Client: The target is KWG Leptospira, from Moraxella, possibly just one domain of it: MKIRISLNGEWRQLKKDGKYGVINKTGKVLIPFEYDSYLFPIAKGIFMIEVNGKYGAISDDGRVLIPIQYDFISEFYHDVAKVELNGETFYIDKQGNRLP

My starting minibinder is: SEEQVKIIAERLEEARKKYKEARGEDGVDLNEIIEILKRKVKWFSRQYPNISLEDLRDLGRQVALRVLEDYGVYNEETVKLLDKMLKEVFRPN

Consultant: Every structure and binding effect I describe is a prediction, and none comes from a measurement.

Client: I'm deciding whether to order the R66W candidate. Does it bind better or worse than the starting design?

Consultant: Far worse, by prediction. R66, on the binder's helix 3, lies against target W11 and hydrogen-bonds to the backbone of target L7 and W11. With tryptophan there, no reliable binding arrangement emerges. A rigid ring probably cannot reach those backbone groups as a long, flexible arginine does.

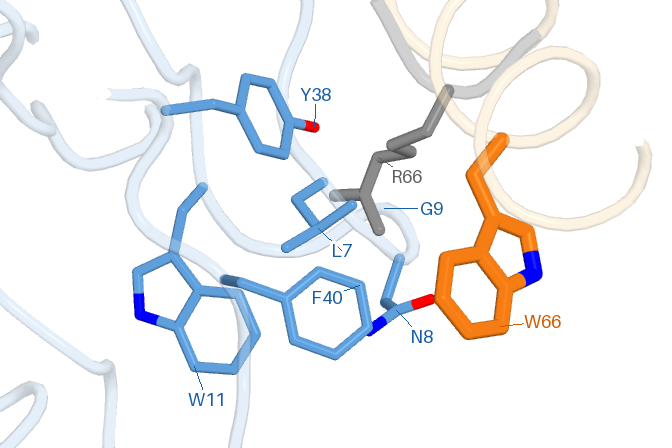
R66W near target L7, W11 and Y38, with the old side chain gray, the new one orange and target residues blue. In every panel, a dashed line is a polar contact in that particular model; the text goes by what most predictions agree on, which may be fewer bonds.

Client: In what direction, if any, would E32M move binding?

Consultant: Predicted binding stays roughly put. E32, on binder helix 2, touches target K15 and Y20 and hydrogen-bonds to Y20. Methionine keeps only the K15 contact, which suggests that the bond to Y20 is dispensable. The starting design remains the current lead.

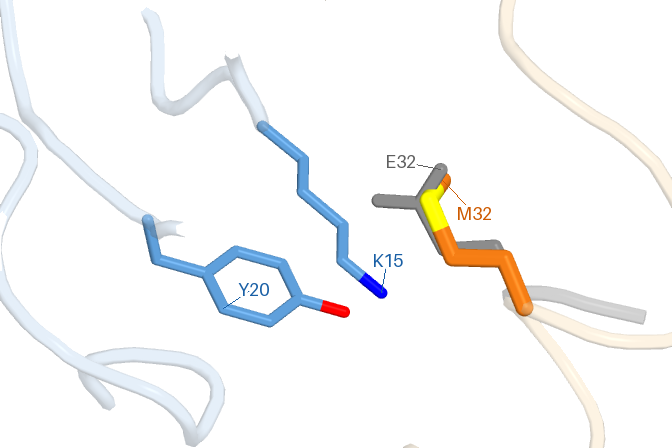
E32M beside target K15 and Y20.

Client: Is complex formation favoured or disfavoured by Q47S?

Consultant: Neither; it is predicted to be about the same. Q47, on binder helix 2, rests against target S74. The shorter serine only grazes target F72 and S74, and binder W43 loses touch with target Y55. Neither original contact seems to contribute much.

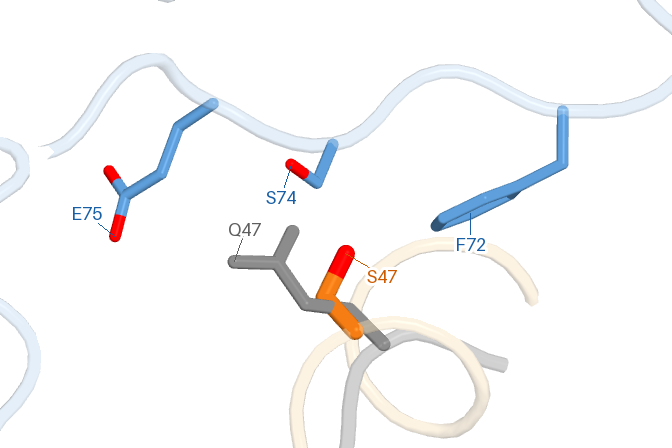
Q47S with target F72, S74 and E75.

Client: Would R46F be a step backward?

Consultant: Yes, predicted binding worsens sharply. R46, on binder helix 2, forms a salt bridge with target E84, hydrogen-bonds to the backbone of target D71 and leans on target F72. Phenylalanine contacts target F72, K82, V83 and E84, and its backbone bonds to K82, but arginine's polar links are gone. Binder Y48 and Y71 also lose hydrogen bonds. Added nonpolar contact seems a poor substitute for positive charge beside this acidic patch.

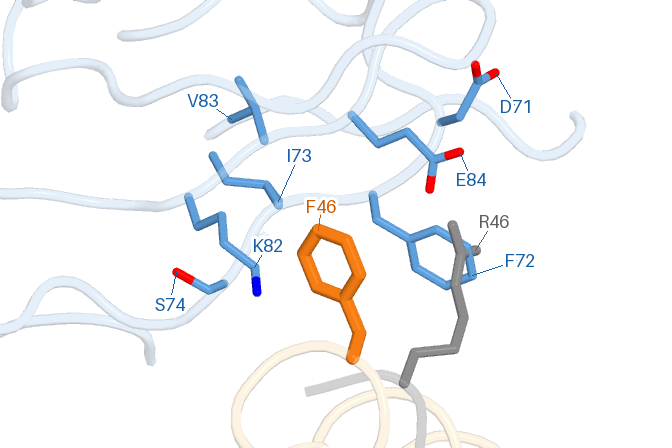
R46F among target D71, F72, K82 and E84.

Client: Would R66M help or hurt the interaction?

Consultant: It hurts badly in the prediction. Methionine settles against target L7, Y38, F40 and P41, giving up arginine's backbone hydrogen bonds and its contact with target W11. Binder D70 also trades its bond to the target Q13 backbone for one to Y38. Length and flexibility alone apparently fall short without arginine's hydrogen-bonding tip.

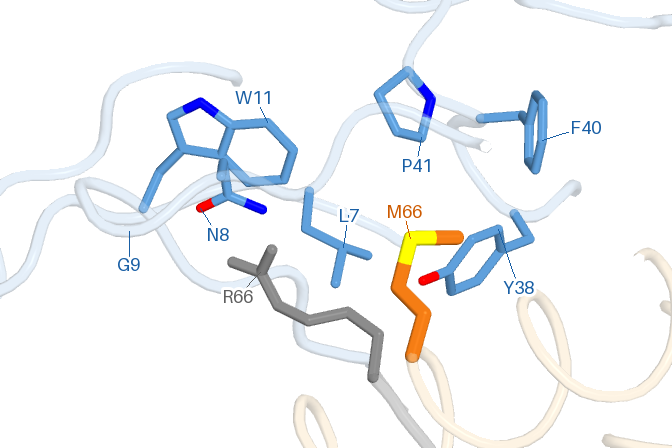
R66M with target L7, W11, Y38, F40 and P41.

Client: Verdict on D70E?

Consultant: Strongly detrimental, as modelled. D70, on binder helix 3, sits against target R12 and hydrogen-bonds to R12 and the Q13 backbone. Glutamate keeps both bonds and adds one to target Y38, but rests against Q13 instead of R12. Binder Y71 loses its bond to the target K15 backbone, while binder E32 gains a salt bridge to K15. The charge is unchanged, so the extra length may upset the fit, though the contacts don't fully explain so large a drop.

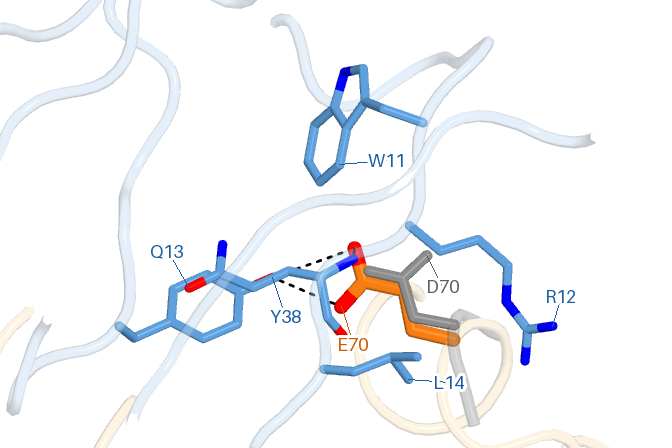
D70E near target R12, Q13 and Y38.

Client: Would an R46I candidate bind better or worse than the current lead?

Consultant: Much worse, according to the prediction, and no trustworthy complex emerges. Isoleucine can supply neither the salt bridge to target E84 nor the side-chain bond to the target D71 backbone. As with phenylalanine, losing those links is the likely cost.

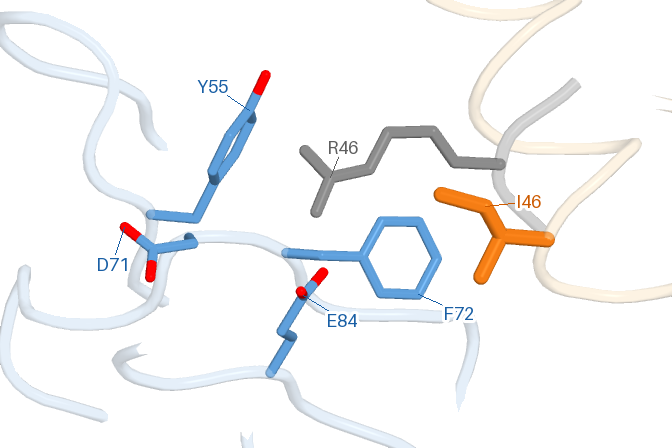
R46I with target D71, F72 and E84.

Client: Which way would D70L move binding?

Consultant: Steeply downward, in the prediction, with the binder's placement left uncertain. Leucine is close to aspartate in shape but has no polar tip. It presumably cannot meet the hydrogen-bonding needs of the strand carrying target R12 and Q13.

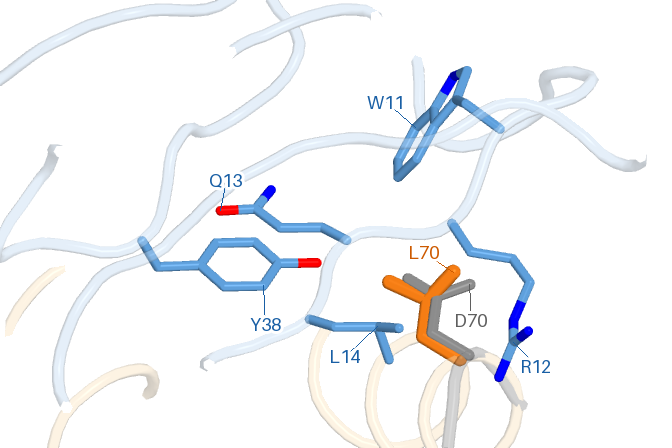
D70L laid onto the earlier design's pose, near target R12, Q13 and Y38.

Client: Does D70N favour or disfavour the complex?

Consultant: It is predicted to disfavour it, though less severely than the other mutations here. Asparagine keeps the backbone-mediated bond to target R12, touches Q13 and bonds to Y38. However, the bond to the Q13 backbone disappears, as does binder R66's bond to target L7. Taken together, these candidates suggest that the site wants both aspartate's short reach and its charge.

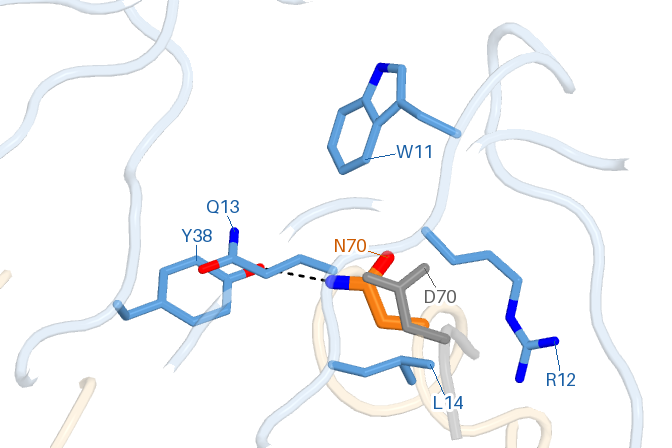
D70N with target R12, Q13 and Y38.

Client: Is E69F a step backward?

Consultant: No, it is a predicted step forward. E69, on binder helix 3, has no lasting contact with the target, whereas phenylalanine lies against the loop of target L7, N8 and G9. Binder R66 switches a backbone bond from L7 to N8, and binder R39 gains contact with target F40, although binder W43 and F44 lose some packing. The ring probably helps by covering loop surface that glutamate leaves unused. This candidate becomes the current lead, and what follows builds on it.

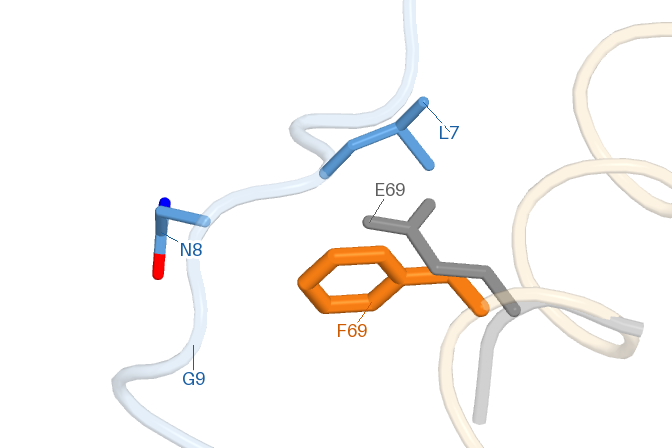
E69F beside target L7, N8 and G9.

Client: Does W43Y help or hurt?

Consultant: Neither, really, as computed. W43, on binder helix 2, nestles among target F40, I42, M48, F72, S74 and E75 and bonds to the I73 backbone. Tyrosine keeps M48, F72, E75 and that bond, and adds a bond to the E75 backbone. The new bond may offset the reduced packing. The current lead keeps tryptophan.

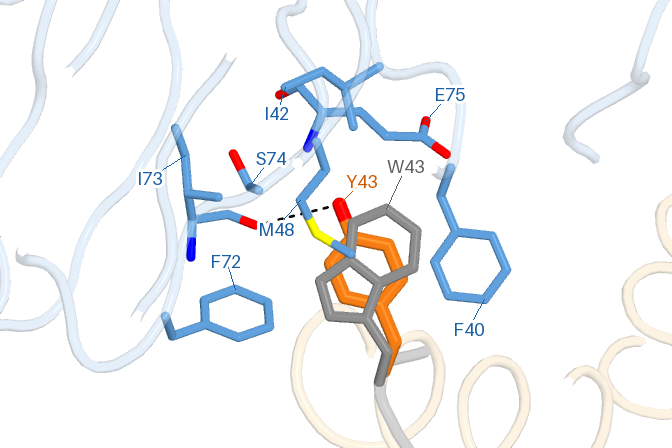
W43Y among target F40, I42, M48, F72, I73 and E75.

Client: What's the verdict on R46N?

Consultant: Heavily detrimental in the prediction, which yields no dependable bound arrangement. Asparagine is polar, but it is uncharged and probably too short to span target D71 and E84 as arginine does. Polarity alone seems insufficient.

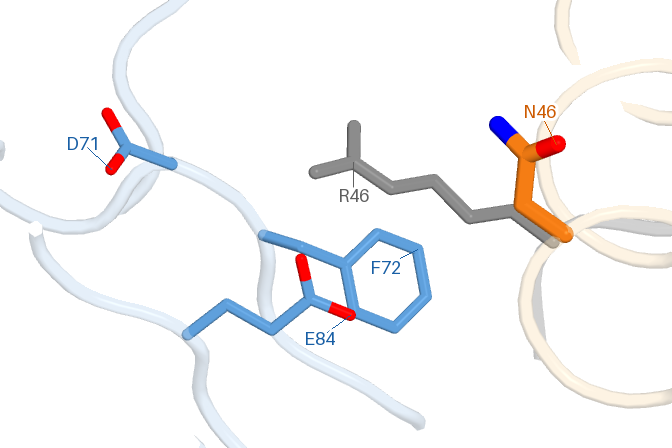
R46N laid onto the earlier design's pose, with target D71, F72 and E84.

Client: If I order R66V, should I expect better or worse binding than the current lead?

Consultant: Expect far worse; the binder finds no convincing position on the target. In the current lead, R66 touches target W11 and bonds to the backbone of N8 and W11. Valine is short and nonpolar, so it presumably leaves those backbone groups without a partner.

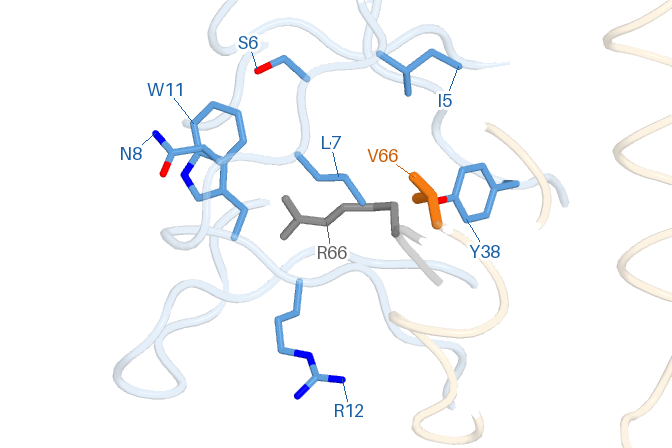
R66V near target L7, N8 and W11.

Client: Where would E32F take binding?

Consultant: Downward, as predicted. Phenylalanine holds no steady contact, giving up both target K15 and Y20. Binder I36 and R39 also come away from target F40, despite some gains elsewhere. Since methionine is tolerated, I infer that a flexible chain able to stay against K15 matters more than charge.

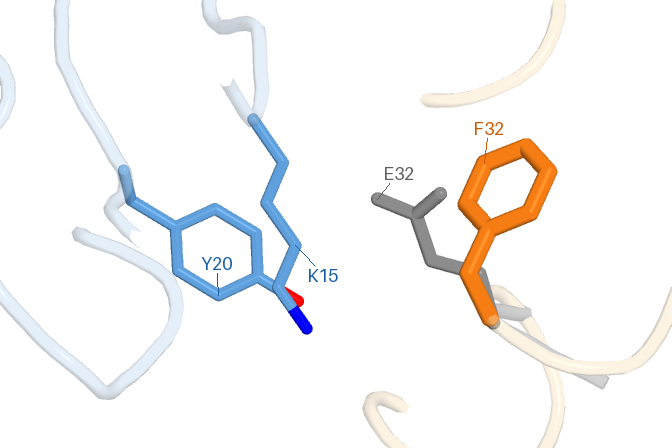
E32F with target K15 and Y20.

Client: Is complex formation favoured by R66N, or disfavoured?

Consultant: Strongly disfavoured, in the model. Asparagine touches only target L7, losing the W11 contact and the bonds to the N8 and W11 backbone. Binder Y48 gains contact with target I3, apparently to little effect. This position seems to need reach and hydrogen-bond donors together.

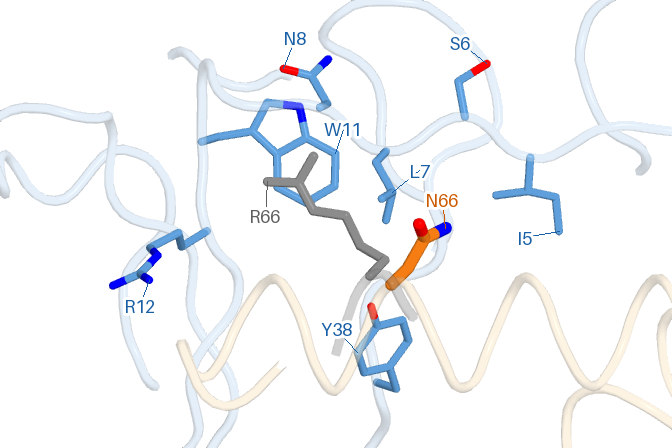
R66N near target L7, N8 and W11.

Client: Would E32P set this binder back?

Consultant: Yes, predicted binding falls a long way. Like phenylalanine, proline loses target K15 and Y20, while binder R39 parts from target F40 and binder Q47 from target F72. Proline also lacks a backbone NH and restricts backbone shape, so it may disturb helix 2, which could explain the larger penalty.

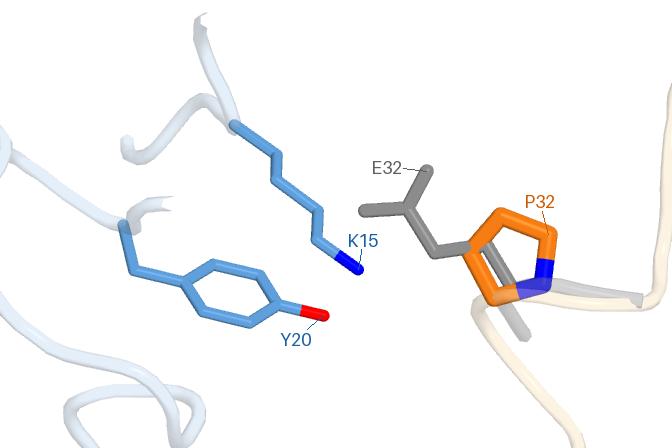
E32P with target K15 and Y20.

Client: Would K40A help or hurt?

Consultant: It is predicted to help. K40, on binder helix 2, rests against target F40, and alanine keeps that contact. Binder W43 gains target I3, and binder Q62 gains a bond to the target I5 backbone. Those gains also appear with E32F, so they cannot be the whole explanation. A small, helix-friendly side chain may simply suit an aromatic neighbour better than a long, charged one. The current lead now carries K40A/E69F.

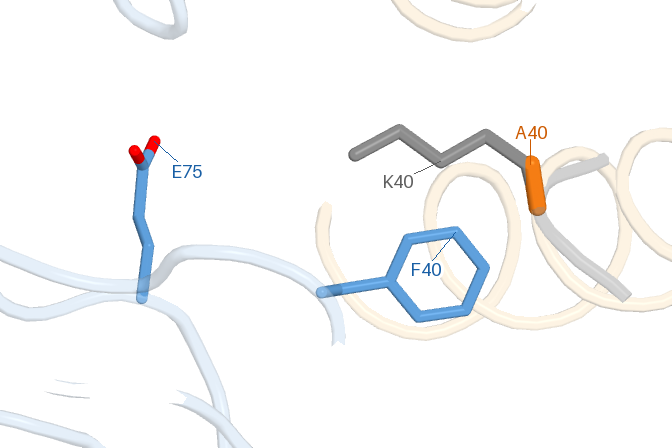
K40A with target F40 and E75.

Client: And the verdict on L65Q?

Consultant: Neutral, as predicted. L65, on binder helix 3, only brushes target L7, and glutamine does the same. The position seems too peripheral for this change in polarity to matter, so leucine stays.

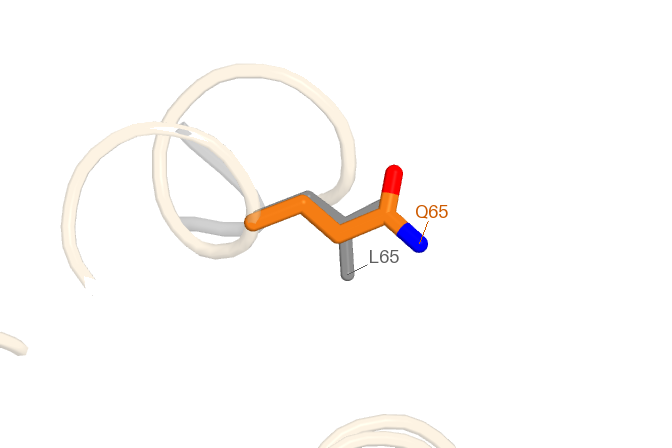
L65Q, with no target residue close enough to be drawn.

Client: Which design comes out best overall?

Consultant: K40A/E69F, which has a confidently modelled interface and is predicted to bind better than the starting design: SEEQVKIIAERLEEARKKYKEARGEDGVDLNEIIEILKRAVKWFSRQYPNISLEDLRDLGRQVALRVLFDYGVYNEETVKLLDKMLKEVFRPN

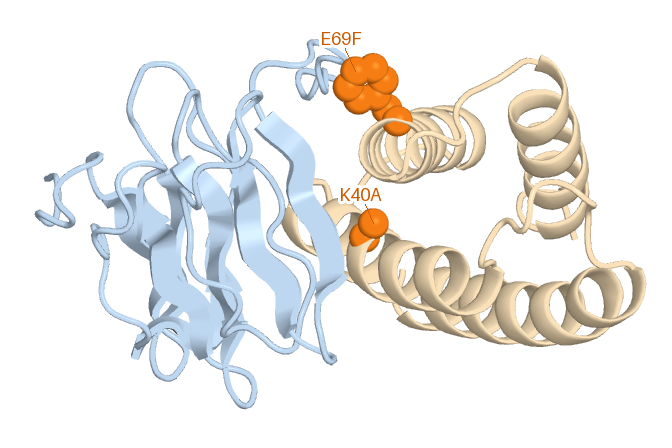
The whole final complex, with the target pale blue, the binder pale orange and the side chains at positions 40 and 69 as orange spheres.

Client: So what does this target want from a binder?

Consultant: The predictions favour keeping three charged anchors on binder helices 2 and 3. R46 pairs with target E84 and the D71 backbone, R66 reaches the target backbone around N8 and W11, and D70 fits against target R12 and Q13. Every replacement tried at these positions lowers predicted binding, even glutamate for aspartate.

Around those anchors, they favour an aromatic hydrogen-bond donor at binder position 43, either tryptophan or tyrosine, against target M48 and F72. They also favour phenylalanine at 69 over the target's L7 to G9 loop, and a small alanine at 40 against target F40. Binder position 32 accepts flexible glutamate or methionine beside target K15, while 47 and 65 tolerate the polar replacements tried. The changes to avoid are nonpolar or shorter substitutes for either arginine, a longer or uncharged side chain at 70, and phenylalanine or proline at 32.